# Tuning a minibinder against a bacterial DNA polymerase beta domain protein

The target was a region of a bacterial DNA polymerase beta domain protein.

Target sequence: MSNLERIKKILKEHKEEIREKYGVVIVGVFGSVARSEESLDSDVDILVNIEKPIGLKFFELWDYLETILERKVDLLTMQAVNKKPILKESIEKDLINV

Starting binder: EKLTVEEYVDIFVEVLKKKYGEKKAEKMAEKMIRYLEKIIDSDKVSLEEFLYHLFVAQNFDPDDKEAFKRFIEEMKEELEELQ

Co-folded model of the target and the binder:
Amino acid sequence: MSNLERIKKILKEHKEEIREKYGVVIVGVFGSVARSEESLDSDVDILVNIEKPIGLKFFELWDYLETILERKVDLLTMQAVNKKPILKESIEKDLINV
Amino acid sequence: EKLTVEEYVDIFVEVLKKKYGEKKAEKMAEKMIRYLEKIIDSDKVSLEEFLYHLFVAQNFDPDDKEAFKRFIEEMKEELEELQ
């Protein structure tokens, strides 16, 4: 199983739990992992949609994602990305939905 | 008055420790630093600018100014309790 497929599988398995516990919907994976260009130590770039403000639990969620993936994660929200058009276009090019 | 992201996070870690315990608070603080240092280009920022970026990281509705005001007030109150 590829690194990308393992990451997608884990995220899909936890998607409903994360939505129920944090109010966050996992959108997808992007960046070097999505392009199959990552090294073993590369960060996993994950895009999420936060449906309601969750306060500092955002950083708790980030740590949880690193725990279940056993990898460093670079976590971005749709809100932050939508404010940066050039970044948004780059992410949409690479994005693999989960 | 302006501080670095790390200096603000060091102050906030005491708030996190009260709410989440020391181990979890340190992991959360690490994430705060990693995130905010990507967003904030300046060496030092005001407390309001720090809280604004922290607030946006939580994907708050930019039109809900009352939520932002409440967040600012809550953070100021928590910081005062530590002093």

Every structure here, and every verdict on whether binding rose, fell or held, was computed rather than measured.

## Mutant 1

The binder's first swaps were K to R at position 24, K to P at 31 and L to A at 54. K24 had paired with target E60, K31 had reached target F59, W62, D63 and E66, and L54 had rested on target L56 and F59.

This variant was predicted to be a far weaker binder than the starting design, which remained the baseline. No reliable pose emerged. Proline may have disrupted helix 2, while alanine offered less hydrophobic surface.

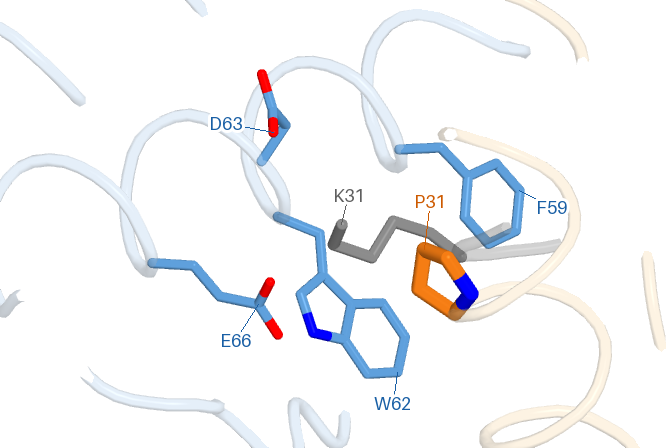
K to P at position 31 near target F59, W62, D63 and E66, with the old side chain gray, the new one orange and target residues blue. These views use one predicted model apiece and draw its polar contacts as dashes; the discussion ignores those that don't recur across predictions.

## Mutant 2

K to P at position 31 came with L to N at 54, replacing two residues that touched target F59.

Bottom line: poorer predicted binding, again without a trustworthy pose. Proline cannot form lysine's salt bridges, and polar asparagine probably suited the greasy patch badly.

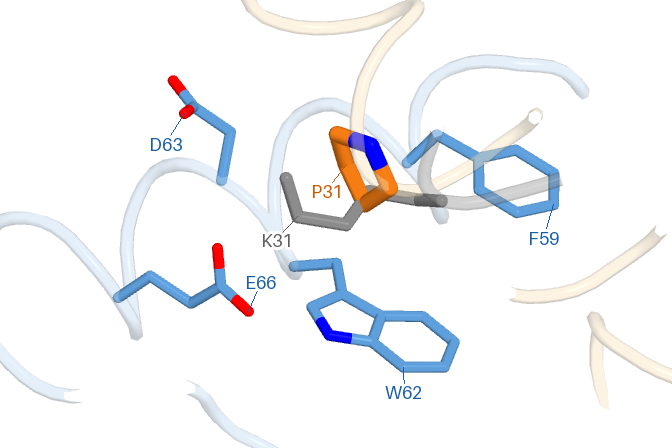
K to P at position 31 beside target F59, W62, D63 and E66.

## Mutant 3

Next came Y to L at position 20, R to M at 34 and Q to L at 58. Y20 had only grazed the target, R34 had formed salt bridges with target D43 and E66, and Q58 had hydrogen-bonded to the backbone of target G55.

The variant was expected to bind less tightly than the baseline. Its placement was uncertain, but neither methionine nor leucine could have reproduced those polar side-chain interactions.

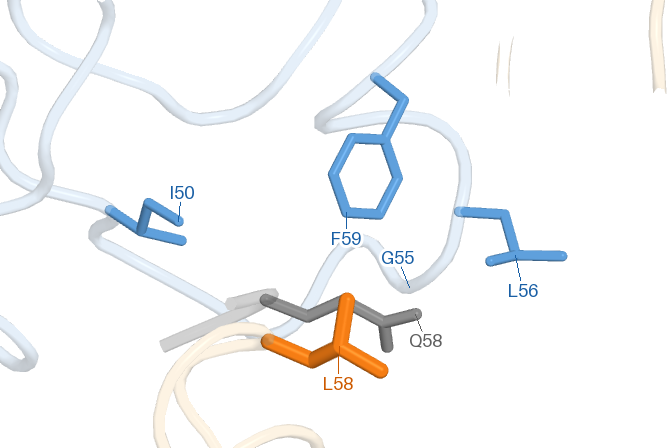
Q to L at position 58 near target I50, G55, L56 and F59.

## Mutant 4

Helix 2 took M to S at position 28, K to Y at 31 and M to F at 32. All three original residues had touched target F59, and M28 also lay against target L56 and E60.

The combination was a weaker binder in the prediction, with no dependable pose. Losing the flexible methionines may have spoiled the fit, though no single swap could be blamed.

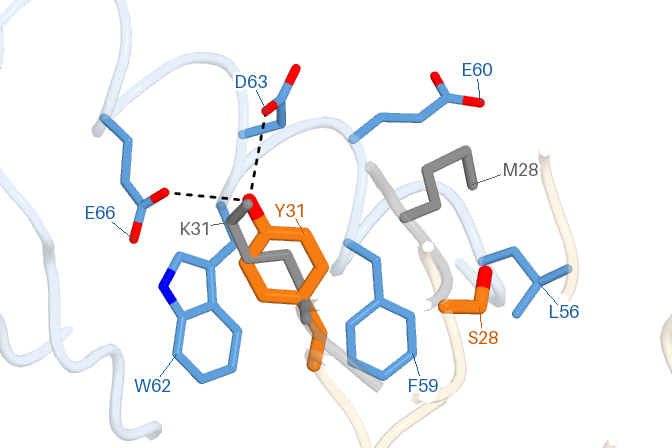
K to Y at position 31 and M to S at 28, with target L56, F59, E60, W62, D63 and E66.

## Mutant 5

Q to R at position 58 accompanied F to L at 60. Q58 had bonded to target G55, and the binder's F60 had leaned on target P53.

Predicted binding was essentially unaffected, so the baseline stayed. R58 lacked the hydrogen bond but nestled against target I54 and G55, while L60 still covered target P53, apparently enough to compensate.

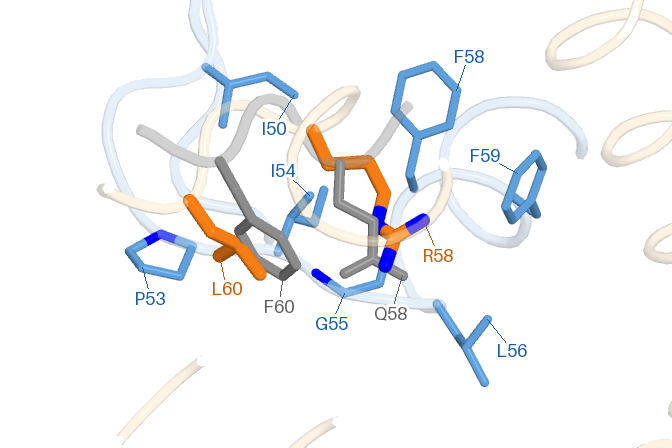
Q to R at position 58 and F to L at 60, near target P53, I54 and G55.

## Mutant 6

The swaps were Y to F at position 35 and F to G at 50. Y35 had sat against target F59 and W62, while F50 had no lasting target contact.

This variant was expected to bind about as well as the baseline and was not kept. F35 met target F58 and W62, suggesting that the ring mattered more than the hydroxyl.

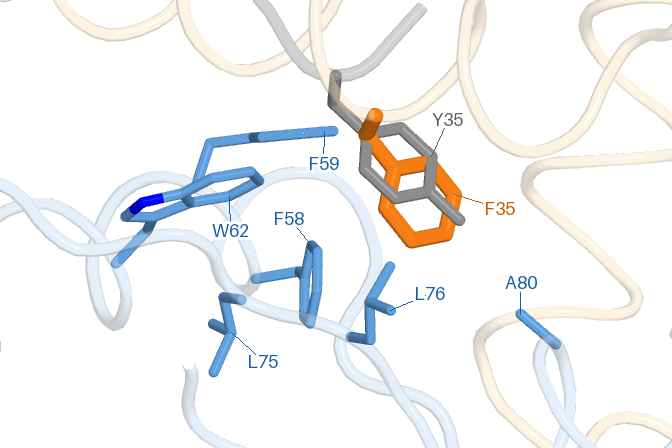
Y to F at position 35 among target F58, F59 and W62.

## Mutant 7

A lone swap, L to F at position 54, changed a helix 3 residue resting on target L56 and F59.

It gave a roughly equally effective binder in the model, leaving the baseline unchanged. F54 kept both partners, so the site seemed to tolerate extra hydrophobic bulk without rewarding it.

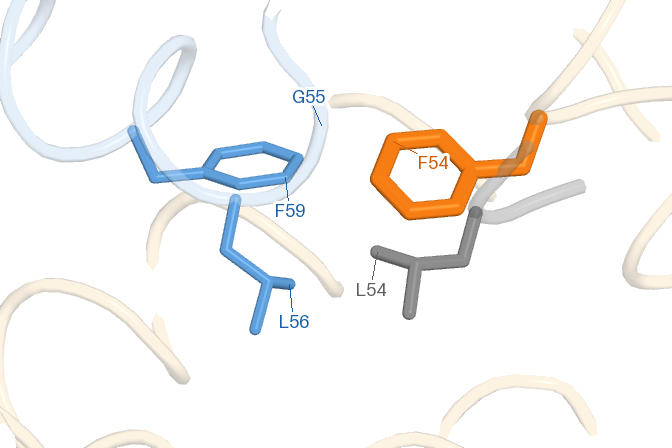
L to F at position 54 beside target G55, L56 and F59.

## Mutant 8

R to K at position 34 came with F to D at 60. R34 had engaged target D43, E66 and the V73 backbone, and the binder's F60 had touched target P53.

The verdict was improved predicted binding, and this became the baseline. K34 bridged target D43 and D74 and lay on target W62. D60 ran along target I50 through P53, and binder Q58 gained backbone-to-backbone hydrogen bonds with target I54 and G55. A better-seated loop may have helped, although the swaps were not tested separately.

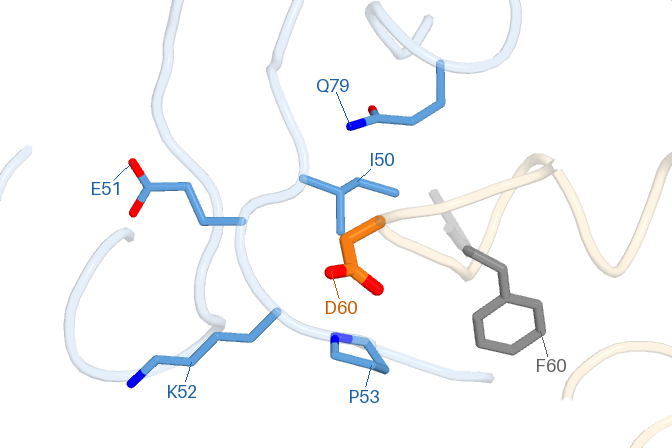
F to D at position 60 near target I50 through P53, with the old binder overlaid on the new pose.

## Mutant 9

This mutant combined K to R at position 34 with Y to M at 35. K34 had bridged target D43 and D74, and Y35 had contacted target F58, W62 and L76.

It was expected to bind less tightly than the baseline. R34 traded target D43 for E66 and approached the positive target K72, while M35 lost target L76. Repulsion or the missing ring could have been responsible.

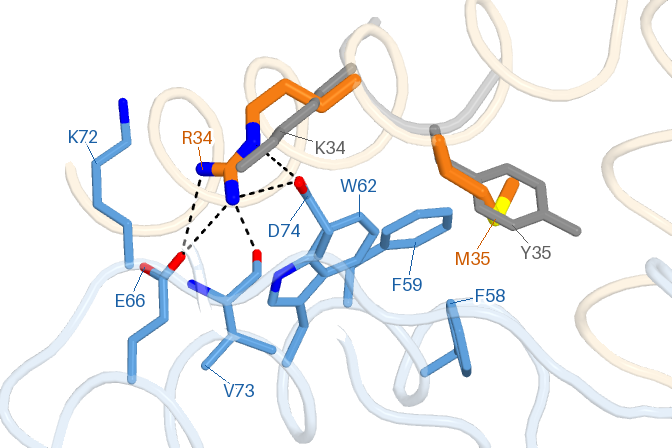
K to R at position 34 and Y to M at 35, near target F58, W62, E66, K72 and D74.

## Mutant 10

The swaps were K to N at position 31, I to L at 39 and Q to R at 58. K31 had spanned target F59, W62, D63 and E66, I39 had touched target K84, and Q58 had bonded to the target's I54 to L56 backbone.

The result was a weaker predicted binder. L39 added target A80, but the short N31 reached only target W62 and R58 lost the hydrogen bonds. Those losses probably outweighed the gain.

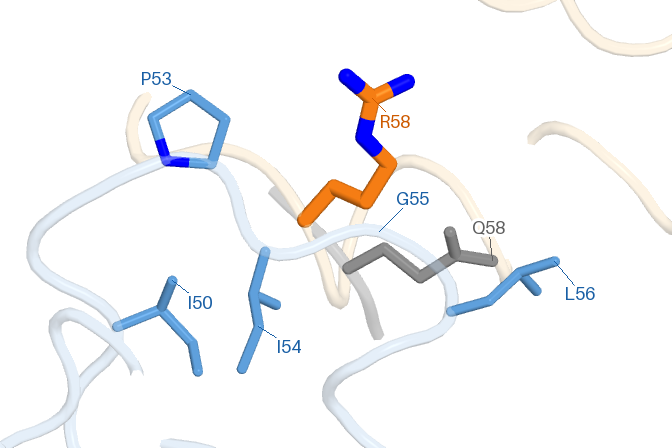
Q to R at position 58 near target I54, G55 and L56.

## Mutant 11

K to Y at position 31 joined Y to F at 35 and I to L at 72. K31 had paired with target E66, Y35 had rested on target F58, W62 and L76, and I72 had no steady target partner.

Bottom line: improved predicted binding and a new baseline. Y31 lay across target F59 and W62 while hydrogen-bonding to target D63 and E66, and F35 added target L75. Tyrosine plausibly suited this border between aromatic and acidic surface. It had also appeared in mutant 4, so its value may have depended on its neighbors.

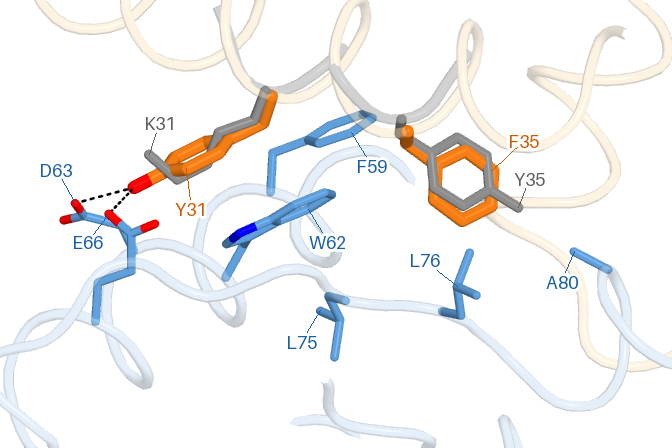
Y to F at position 35 and K to Y at 31, near target F59, W62, D63, E66, L75 and L76.

## Mutant 12

N to T at position 59 altered a binder loop residue that only brushed target I50 and Q79.

This variant was expected to bind far more tightly and became the baseline. T59 merely grazed target P53 and Q79, so its own contacts did not explain the jump. Elsewhere, binder F12 reached target L56, and binder Y20 replaced K24 as a partner of target E60. The branched threonine may have reshaped the loop and shifted the docking.

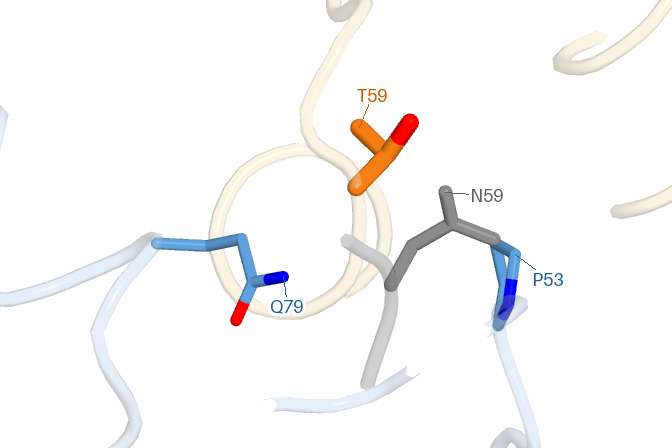
N to T at position 59 near target P53 and Q79, with the old binder overlaid on the new pose.

## Mutant 13

Next were I to D at position 39, D to Q at 41 and M to W at 75. I39 had skimmed target A80 and K84, D41 had no regular target contact, and M75 had touched target L56.

This was predicted to be a much weaker binder. D39 gained a salt bridge to target K84 and W75 kept target L56, but binder F12 lost that leucine and F35 lost target L76. Bulky tryptophan may have displaced the packing.

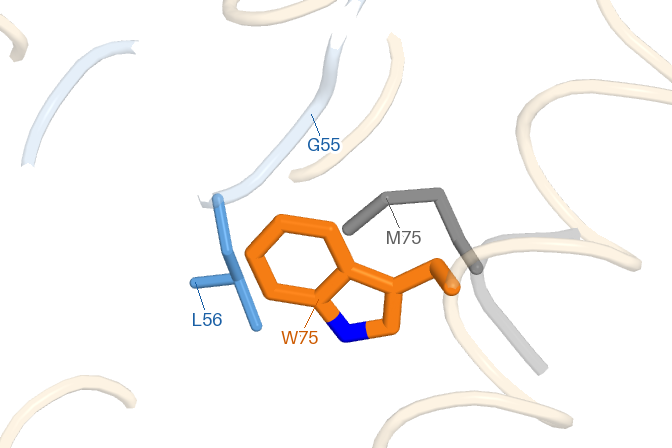
M to W at position 75 beside target G55 and L56.

## Mutant 14

The swaps were L to N at position 16, K to R at 27 and F to M at 55. These residues had engaged target L56, E66 and P53, respectively.

The outcome was far poorer predicted binding. R27 switched its salt bridge to target D63, N16 hardly reached target L56, and M55 had no steady target contact. Losing two hydrophobic supports was the likely cost.

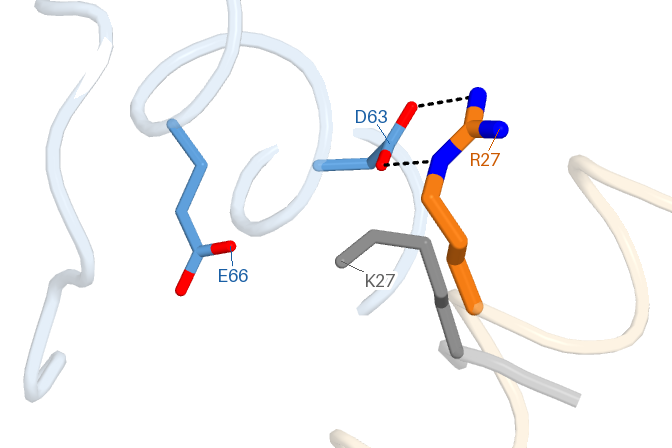
K to R at position 27 near target D63 and E66.

## Mutant 15

K to R at position 24 came with K to E at 34 and F to Q at 71. K24 had touched target D63, K34 had engaged target D43, W62 and D74, and F71 had covered target P53 and G55.

The variant was expected to bind much less tightly than the baseline. R24 paired with target D63, but Q71 lost target G55, and E34 gave up the salt bridge and put negative charge beside target D74. That repulsion probably contributed.

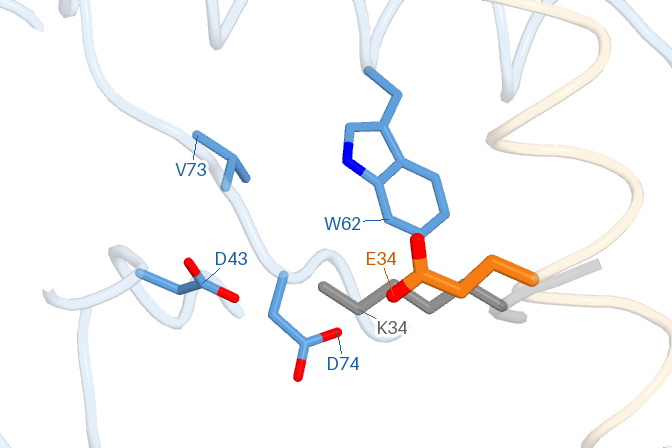
K to E at position 34 among target D43, W62, V73 and D74.

## Mutant 16

This mutant carried M to I at position 32, T to L at 59 and M to K at 75. Both methionines had contacted target L56, while T59 had brushed target P53 and Q79.

It was a far weaker binder in the prediction. L59 stayed peripheral, but I32, K75 and binder L16 all lost target L56. Uncovering that leucine was a plausible cause, as was losing threonine from the loop.

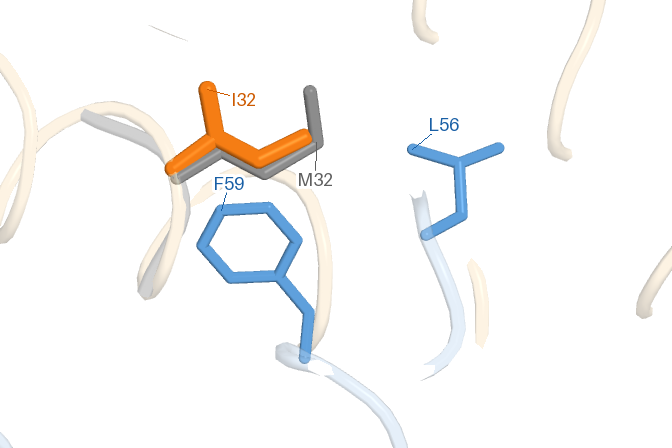
M to I at position 32 near target L56 and F59.

## Mutant 17

F to M at position 68 and K to V at 76 changed two helix 4 residues without steady target contacts.

Bottom line: predicted binding was about the same, and the baseline stayed. Both replacements also remained off the interface, which likely explained the tolerance.

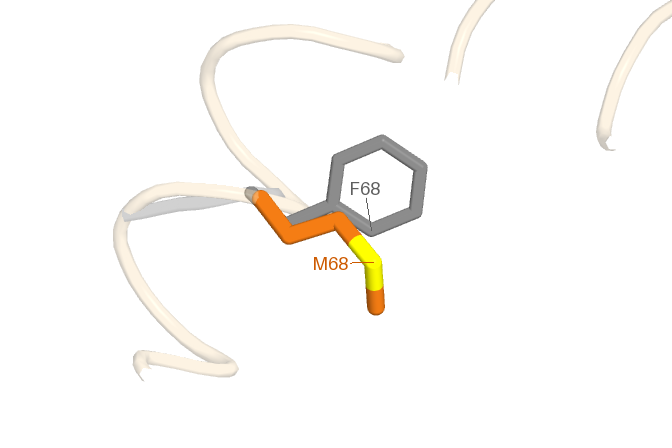
F to M at position 68, with no target residue near enough to draw.

## What the target wants

The best design was mutant 12, predicted to bind far better than the start, with a confidently modelled interface. It carried R to K at position 34, F to D at 60, K to Y at 31, Y to F at 35, I to L at 72 and N to T at 59.

Final binder: EKLTVEEYVDIFVEVLKKKYGEKKAEKMAEYMIKFLEKIIDSDKVSLEEFLYHLFVAQTDDPDDKEAFKRFLEEMKEELEELQ

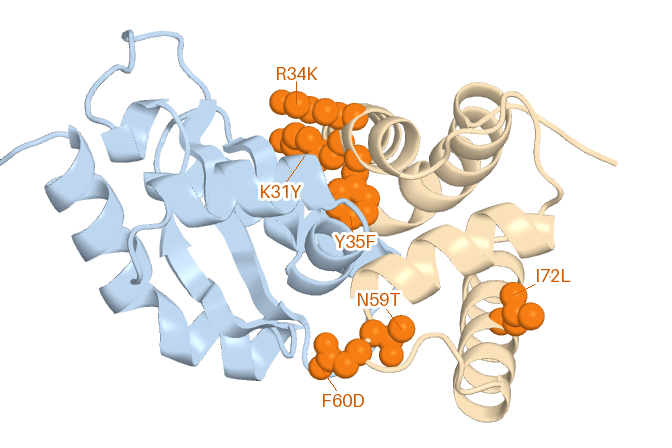
The final complex, with the target pale blue, the binder pale orange and side chains that differ from the start as orange spheres.

The predictions favored hydrophobic cover across the center of the site: binder F12, L16, M32 and M75 around target L56, binder M28 and L54 against target F59, and binder F55 and F71 on target P53. Rings at binder positions 31 and 35 suited the surface around target W62, with Y31 also bonding to target D63 and E66.

At the edges, they favored binder K27, K34 and K38 facing target E66, D43 and D74, and binder Y20 bonding to target E60. Binder Q58 gripped the target backbone, followed by T59 and by D60, which bonded to target Q79. Only threonine's benefit was isolated in a single swap.

The predictions argued against proline in helix 2, negative charge at binder position 34, and polar or oversized replacements around target L56, though each came bundled with other swaps. A new salt bridge did not rescue mutants that had also lost hydrophobic packing.